The starting design was an antibody Fv directed at the molybdopterin synthase sulfur carrier subunit of an unclassified member of the Spirochaetota.

Target: MKITIKTFASLRDAAGFDEKEIIVPEGITIDEVVRRLSVSFEGLAARKGSLLYAVNEEYARPDTVLAEGDILAMFPPVSGG

Starting design: VH: EVQLVESGGGLVQPGGSLRLSCAASGYSILSNPIHWVRQAPGKGLEWVARVNPKRGTTSYNQKFKGRFTLSVDNSKNTAYLQMNSLRAEDTAVYYCARFMLFWWGQGTLVTVSS VL: DIQMTQSPSSLSASVGDRVTITCRSSQSNQNSNGGHYVHWYQQKPGKAPKLLIYTTTMLMSGVPSRFSGSGSGTDFTLTISSLQPEDFATYFCSQGYSTTWTFGQGTKVEIK

Folding the sequences together gives this model.
Amino acid sequence: MKITIKTFASLRDAAGFDEKEIIVPEGITIDEVVRRLSVSFEGLAARKGSLLYAVNEEYARPDTVLAEGDILAMFPPVSGG
Amino acid sequence: EVQLVESGGGLVQPGGSLRLSCAASGYSILSNPIHWVRQAPGKGLEWVARVNPKRGTTSYNQKFKGRFTLSVDNSKNTAYLQMNSLRAEDTAVYYCARFMLFWWGQGTLVTVSS
Amino acid sequence: DIQMTQSPSSLSASVGDRVTITCRSSQSNQNSNGGHYVHWYQQKPGKAPKLLIYTTTMLMSGVPSRFSGSGSGTDFTLTISSLQPEDFATYFCSQGYSTTWTFGQGTKVEIK
């Protein structure tokens, strides 16, 4: 199935992309997508433990199951502001 | 570079219809949900509707209950808001916005007046 | 539906003042994703709203660092640490819940 990945803020620089369409197995979770991306994009691997996620503009937990056409947004962790 | 441009606003009589356009440039409309938000003169912001253009799924503010319909034409990189059975209280500037309301167009004014 | 209650409705302050605007959501994170997309917008007369803060605390690119956001659960805050003349505007919060979005009623900030 096809999904779109979007990265924001400092995560764009760390990942080396701002938007990417990828093909993944049906029933995949956010965790598994991030794990797979971390293999190819080492800047993402360094940050994966504290990312915030949104699926189709709804905040999502890492165990959320993705569907065809979903837009997965990834944000860096909240800074101590 | 990336822009959203609204058009199709104007003066219309109560009971009439208008179709607003939100033309996207600098990116594919497929990559972001599109929202419509309106603002009556001197009032706050009111969310109208959203579409996920890849899935074709829509959600609407229930206040408008079937009077407004949001659609997308991917070949024109454009979203539309069809407004029917217009009332004076629908007078507002209508904005389109993309992705979690992050980026906004300039707005188009709709005036509903007899 | 979620209601966002913004406070105050308006305020007057001097250049250099610390300004705090609050939003309260009628519901906390009821589902796994609800309520944590609190965004803050600045709107100047005759202009579209401009995003300042997204996901409660994240500063949008190009927004001055005097703007900051905080909050959790149902209570959210926008702070301007040292008000500048260009900060005269109306400020809105927004929140996504399930498949819908709502805005606070706005806070008009006037410079004395």
């Amino acid at each position: 199935m096809k999904i779109t990945i979007k990265t924001f803020a400092s995560l764009r620089d760390a990942a080396g992309f701002d938007e990417k369409e990828i093909i993944v197995p049906e029933g995949i979770t956010i965790d598994e997508v991030v794990r797979r991306l971390s293999v190819s994009f080492e800047g993402l691997a360094a940050r994966k433990g504290s990312l915030l996620y949104a699926v189709n503009e709804e905040y999502a937990r890492p165990d959320t199951v993705l569907a065809e056409g979903d837009i997965l947004a990834m944000f860096p962790p909240v800074s101590g502001g | 570079e990336v822009q959203l441009v609204e058009s199709g606003g104007g003066l219309v009589q109560p009971g009439g219809s208008l179709r607003l356009s939100c033309a996207a440039s600098g990116y594919s409309i497929l990559s972001n949900p599109i929202h419509w938000v309106r603002q009556a003169p001197g009032k706050g912001l009111e969310w109208v509707a959203r579409v996920n253009p890849k899935r074709g799924t829509t959600s609407y503010n229930q206040k408008f209950k079937g009077r407004f319909t949001l659609s997308v034409d991917n070949s024109k990189n454009t979203a539309y808001l069809q407004m029917n059975s217009l009332r004076a209280e629908d007078t507002a500037v209508y904005y389109c916005a993309r992705f979690m309301l992050f980026w906004w167009g300039q707005g188009t004014l709709v005036t509903v007046s007899s | 539906d979620i209601q966002m209650t913004q406070s105050p409705s308006s305020l007057s302050a001097s250049v250099g003042d610390r300004v705090t605007i609050t939003c309260r959501s009628s519901q906390s994170n009821q589902n796994s994703n609800g309520g944590h997309y609190v965004h803050w917008y600045q709107q100047k007369p005759g202009k579209a709203p401009k995003l300042l803060i997204y996901t409660t605390t994240m500063l949008m690119s190009g927004v001055p660092s005097r703007f900051s956001g905080s909050g959790s659960g149902t209570d959210f805050t926008l702070t301007i640490s040292s008000l500048q003349p260009e900060d005269f505007a109306t400020y809105f919060c927004s929140q996504g819940y399930s498949t819908t979005w709502t805005f606070g009623q706005g806070t008009k900030v006037e410079i004395k």

Heavy and light chain residues are marked HC and LC and numbered sequentially along each chain; unmarked residues are the target's. All structures and binding outcomes here came from prediction rather than measurement.

The HC loops surrounded E57, reached D70 and covered strand residues K6, F8 and A73. The LC lay alongside, over A54, Y59, F75 and V78.

## Candidate 1

The edits were HC F99->Y / HC L101->H / LC W101->D. HC F99 had rested on K6, F8 and A73, HC L101 had no stable contact, and LC W101 grazed E57. Relative to the start, they made a poorer predicted binder. No reliable pose emerged; three more polar side chains may have disturbed the central loops.

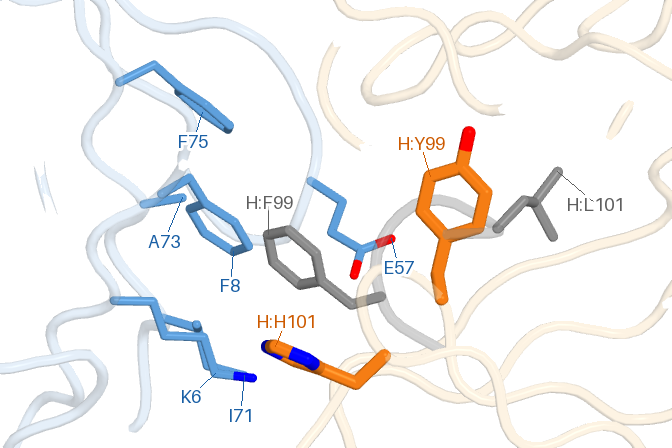
HC F99->Y / HC L101->H near K6, F8 and E57, with old side chains gray, new ones orange and target residues blue. The close-ups each come from a single predicted structure, whose polar contacts are dashed; some don't hold up in repeat predictions, and the text doesn't count them.

## Candidate 2

HC P33->L / LC T57->S replaced a proline against E57 and I71 and a threonine against V78. All told, the variant was predicted to bind more strongly, and it became the best design so far. HC L33 lay against N56 and E57, while LC S57 only brushed V78 and S79. HC F99 reached E57, though HC R50 lost its salt bridge there. Replacing proline frees a backbone NH, which may suit this acidic loop.

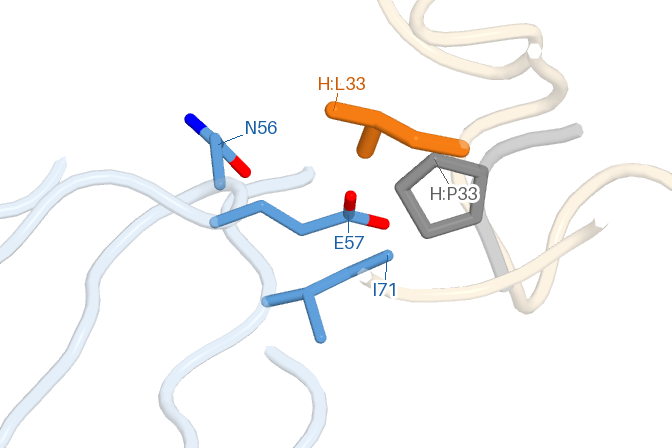
HC P33->L beside N56, E57 and I71.

## Candidate 3

In HC R50->L / LC S57->L, the arginine had bonded to the N56 backbone and paired with E58, and the serine had skimmed V78 and S79. The edits appeared detrimental to predicted binding and were dropped. The complex had no dependable pose, plausibly because leucine could replace neither polar interaction of the arginine.

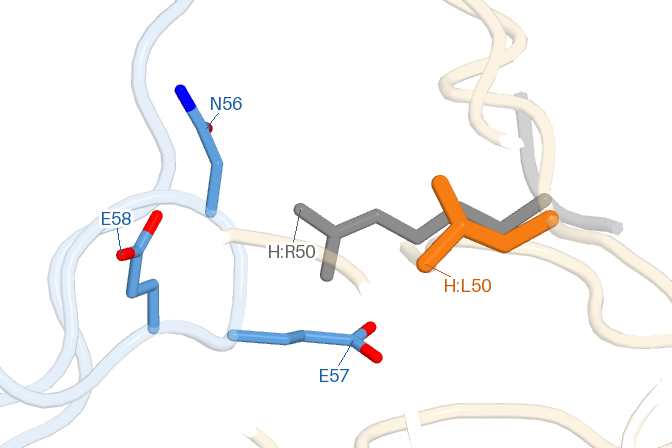
HC R50->L beside N56, E57 and E58.

## Candidate 4

HC N32->D / LC Y37->F changed an asparagine just touching K6 and I71, and a tyrosine that met Y59 and hydrogen-bonded to the Y53 backbone. The pair made predicted binding much stronger and was carried forward. HC D32 formed a salt bridge with K6, and LC F37 settled among L52, A54, Y59 and F75, although HC M100 left F75. Charge pairing and better hydrophobic burial could both have contributed.

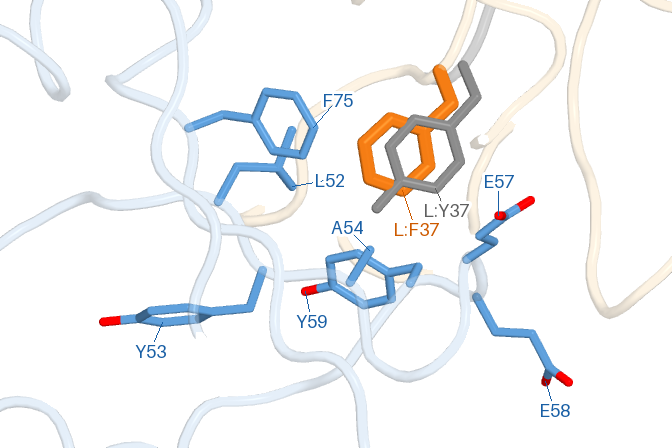
LC Y37->F among L52, A54, Y59 and F75.

## Candidate 5

LC Y54->V / LC M58->L altered a framework tyrosine that touched F8, F75 and the A9 backbone, and a methionine against A9, F75 and P76. Relative to the best design so far, this gave a far poorer predicted binder. LC L58 kept the methionine's partners, but LC V54 retained only F75. Valine was probably too short to reach F8, and had no hydroxyl to offer A9.

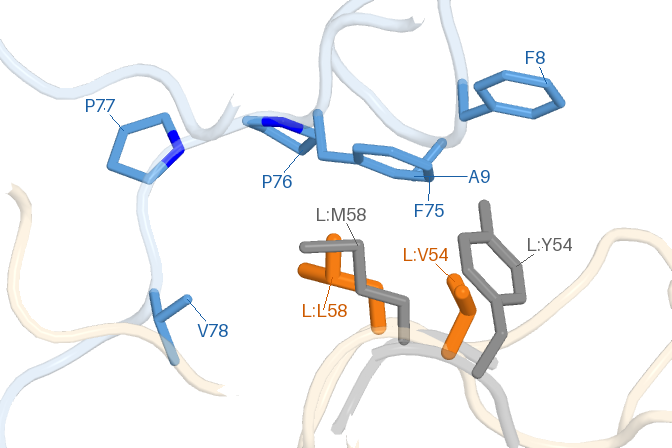
LC Y54->V / LC M58->L near F8, A9, F75 and P76.

## Candidate 6

Next came HC L33->V / HC R55->K / LC G35->R. The leucine had contacted E57, the arginine D70 and the E68 backbone, and the glycine nothing consistently. All told, the variant was predicted to bind much more weakly. HC V33 still held E57, HC K55 kept only D70, and LC R35 found no partner. HC R50 lost its bridge to E58, but no single edit could be blamed.

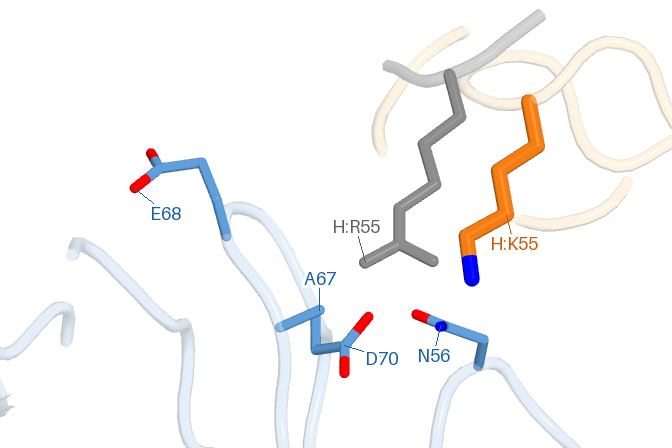
HC R55->K beside E68 and D70.

## Candidate 7

LC N31->F / LC F37->Y replaced an asparagine without steady contacts and the ring lying among L52, A54, Y59 and F75. The edits appeared strongly detrimental in the prediction. LC F31 went unused, LC Y37 exchanged A54 and F75 for V78, and the HC R50 bridge to E58 disappeared. The restored hydroxyl may have displaced the ring from its hydrophobic seat.

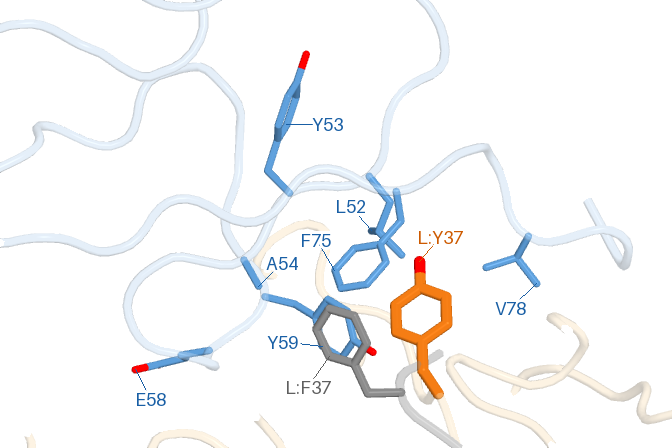
LC F37->Y near L52, A54, Y59 and V78.

## Candidate 8

HC R50->L / HC F99->W removed the arginine holding N56 and E58 and enlarged the ring against K6, F8, E57 and A73. This made predicted binding much weaker. As in the earlier candidate with HC L50, no credible pose was found, which pointed to the lost arginine, though tryptophan may also have crowded the strands.

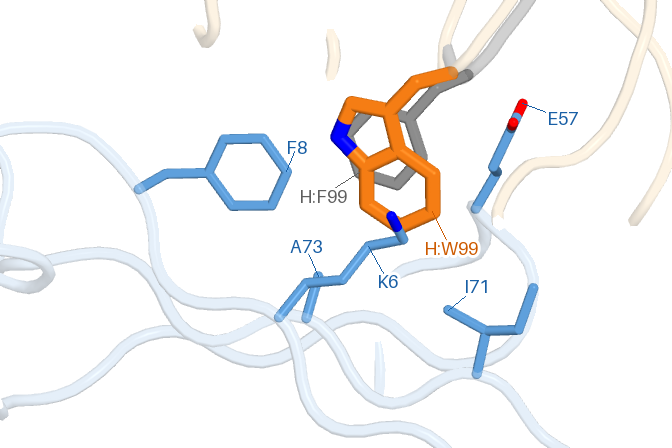
HC F99->W near K6, F8, E57 and A73.

## Candidate 9

LC G35->D / LC S98->N changed a glycine with no regular partner and a serine at the fringe of E57 and E58. Compared with the best design so far, the result was a poorer predicted binder. LC D35 made no stable contact and LC N98 grazed E58, leaving the decline unexplained by contacts.

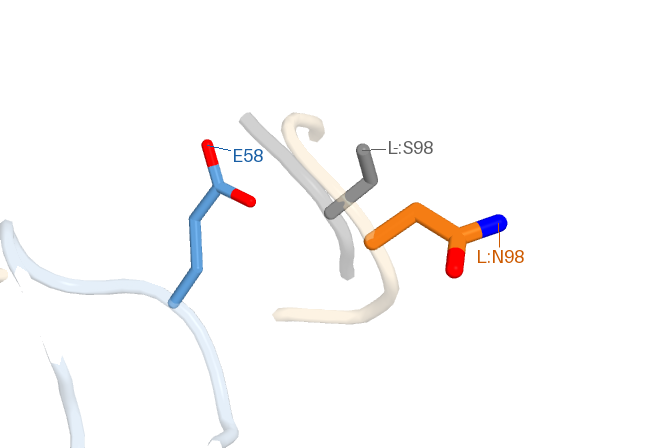
LC S98->N beside E58.

## Candidate 10

LC F37->W / LC S57->M enlarged the ring on L52, A54, Y59 and F75 and a serine hardly touching V78. All told, the variant was expected to bind much more weakly. LC W37 traded L52 for Y53. LC M57 reached V78, but LC T56 lost it, and LC M58 left A9 and F75. The added bulk seemed to shift neighbouring contacts.

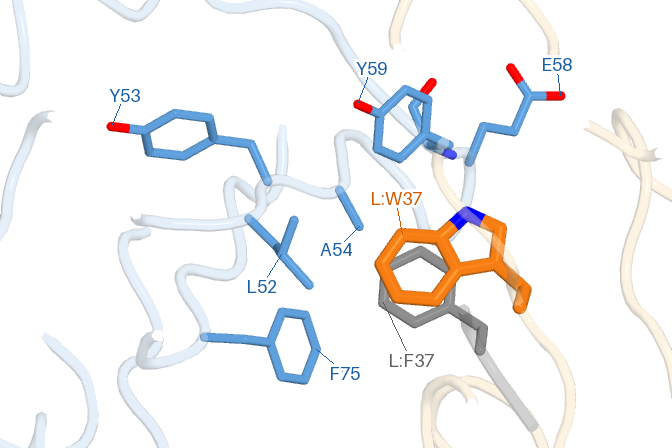
LC F37->W near L52, Y53, Y59 and F75.

## Candidate 11

LC F37->W / LC S98->H combined the same ring replacement with an edit to the serine bordering E57 and E58. It appeared strongly detrimental to modelled binding. LC H98 remained peripheral, and LC W37 again missed L52. Two similar results suggested that tryptophan fitted this patch poorly.

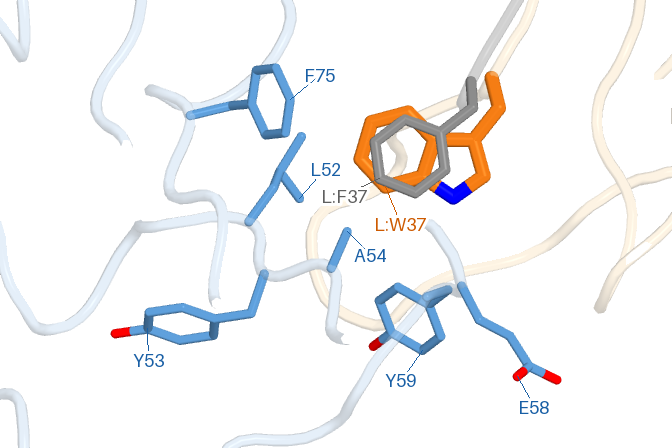
LC F37->W among L52, A54, Y59 and F75.

## Candidate 12

The edits were HC R55->K / LC N31->H / LC M58->T. The arginine had held D70 and the E68 backbone, the asparagine had no lasting contact, and the methionine covered A9, F75 and P76. They made predicted binding stronger, giving a new best design so far. HC K55 kept both interactions and added G69, LC H31 met Y59, and LC T58 only skimmed A9. HC F99 and HC M100 both gained F75, and LC T55 gained L52, so tighter central packing may have offset the smaller threonine.

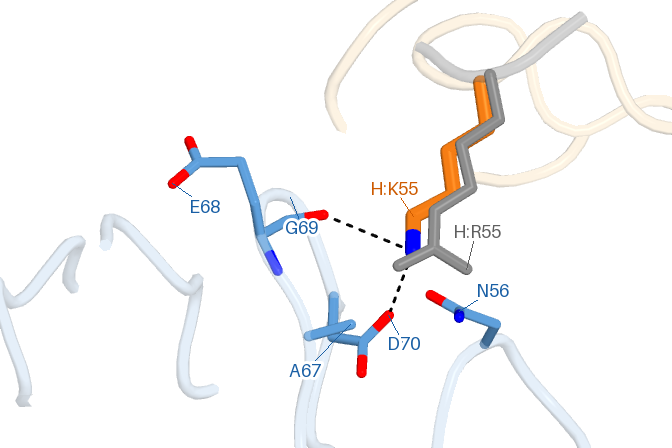
HC R55->K beside E68, G69 and D70.

## Candidate 13

HC L30->I / LC Y54->S / LC T99->I changed a leucine grazing I71, the tyrosine on F8, A9 and F75, and a threonine against E58. Relative to the best design so far, they made a poorer predicted binder. Both isoleucines preserved the old contacts, whereas LC S54 scarcely reached F8, making the missing ring the likeliest cause.

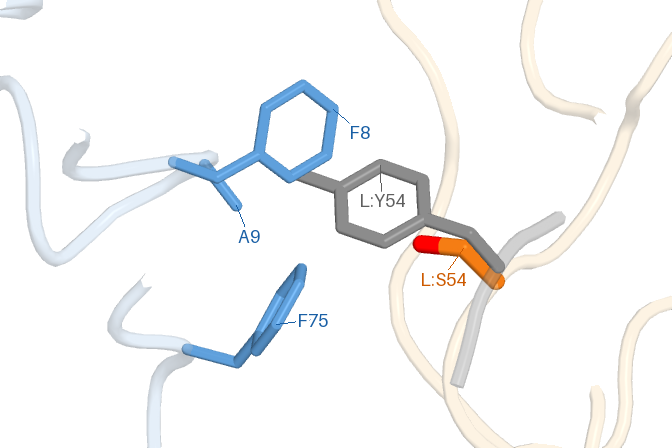
LC Y54->S near F8, A9 and F75.

## Candidate 14

HC K54->H / HC K55->Y / LC Y54->M replaced a lysine on G69, a lysine engaging E68, G69 and D70, and the same framework tyrosine. All told, the variant was predicted to bind more weakly. Both new HC residues bonded to the E68 backbone, but the D70 salt bridge became a hydrogen bond. LC M54 preserved the packing without the bond to A9, and HC R98 came near the like-charged K6. Poorer polar pairing may have outweighed the new contacts.

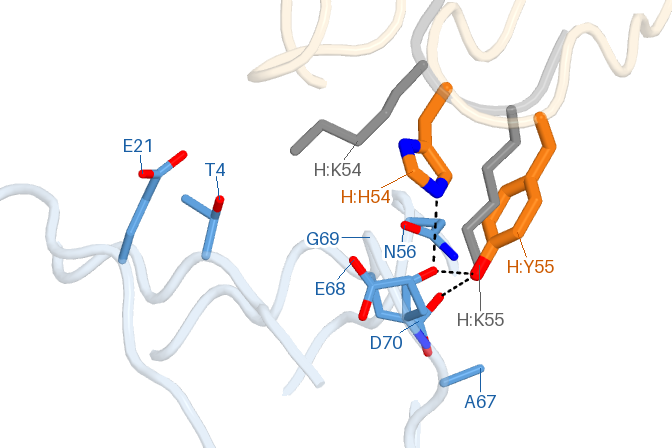
HC K54->H / HC K55->Y near E68, G69 and D70.

## Candidate 15

In HC R50->A / LC S32->Y / LC F37->I, the arginine had held N56 and E58, the serine had brushed Y59, and the ring had spanned L52, A54, Y59 and F75. The edits appeared highly detrimental to predicted binding. LC Y32 reached Y53, R61 and P62, but HC A50 lost steady contact and LC I37 kept only Y59. Gains at the rim apparently could not replace two central anchors.

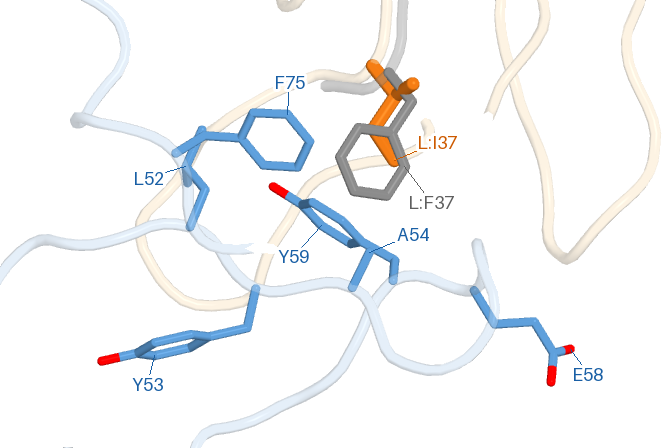
LC F37->I near L52, A54, Y59 and F75.

## Candidate 16

HC F99->M / LC F37->V replaced the ring on K6, F8, E57, A73 and F75 and the ring on L52, A54, Y59 and F75. This made computed binding much weaker. HC M99 retained only F8, and LC V37 only Y59, with an added backbone hydrogen bond. Aliphatic side chains seemed unable to cover these broad surfaces.

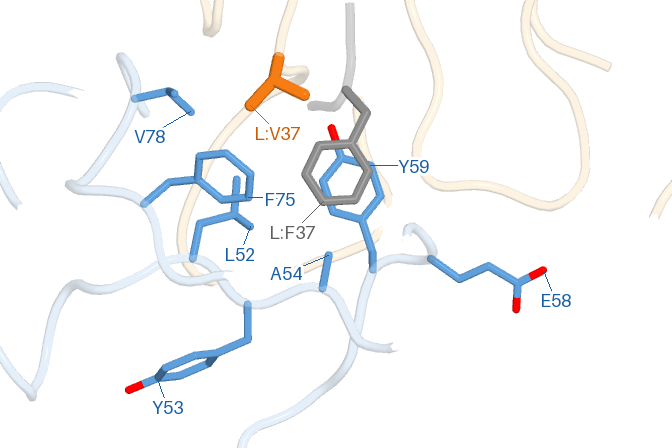
LC F37->V near L52, A54, Y59 and F75.

## Candidate 17

HC L33->R / LC T55->N changed the leucine against N56 and E57 and a threonine against L52 and F75. Beside the best design so far, this was a far poorer predicted binder. HC R33 added a hydrogen bond to N56 but no salt bridge. LC N55 and LC F37 both lost F75, and HC R98 approached K6, suggesting looser packing and some repulsion.

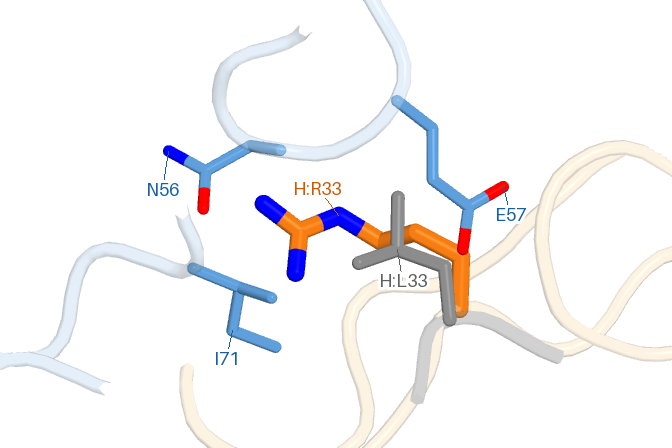
HC L33->R beside N56 and E57.

## Candidate 18

LC G34->A / LC H36->N altered a glycine lacking steady contacts and a histidine just touching L52. All told, the variant was predicted to bind about as strongly, and it was not retained. LC A34 met Y59 while LC N36 lost contact, a minor exchange at the periphery.

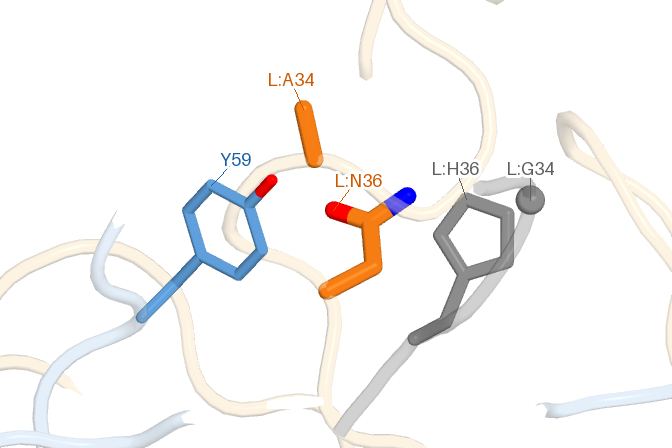
LC G34->A / LC H36->N near Y59.

## What the target favored

Candidate 12 was the best overall, with a confidently modelled interface and far stronger predicted binding than the start. It carried HC N32->D / HC P33->L / HC R55->K and LC N31->H / LC Y37->F / LC T57->S / LC M58->T.

Final design: VH: EVQLVESGGGLVQPGGSLRLSCAASGYSILSDLIHWVRQAPGKGLEWVARVNPKKGTTSYNQKFKGRFTLSVDNSKNTAYLQMNSLRAEDTAVYYCARFMLFWWGQGTLVTVSS VL: DIQMTQSPSSLSASVGDRVTITCRSSQSNQHSNGGHFVHWYQQKPGKAPKLLIYTTSTLMSGVPSRFSGSGSGTDFTLTISSLQPEDFATYFCSQGYSTTWTFGQGTKVEIK

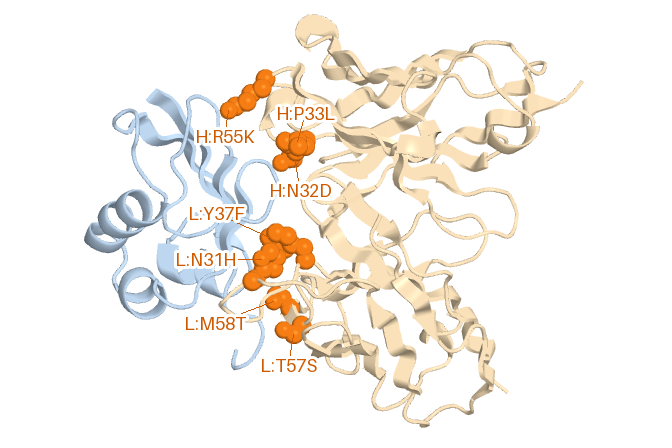
The final complex, with the target pale blue, the binder pale orange and side chains differing from the start as orange spheres.

Since edits always came in groups, individual preferences remained inferences. The predictions favored aromatic cover for the hydrophobic surface around F75: phenylalanine at LC 37 and HC 99, and tyrosine at LC 54, supported by HC M100 and LC T55. Around that surface they favored matched charges, with aspartate at HC 32 for K6, arginine at HC 50 for E58, and lysine or arginine at HC 55 for D70. E57 was held by HC H35 and by backbone bonds from HC L33 and HC M100.

The predictions disfavored designs that shrank, enlarged or hydroxylated either phenylalanine, replaced LC Y54, removed HC R50 or put a charge at HC 33 or LC 35. Extra contacts at the rim did not make up for losing the central ones.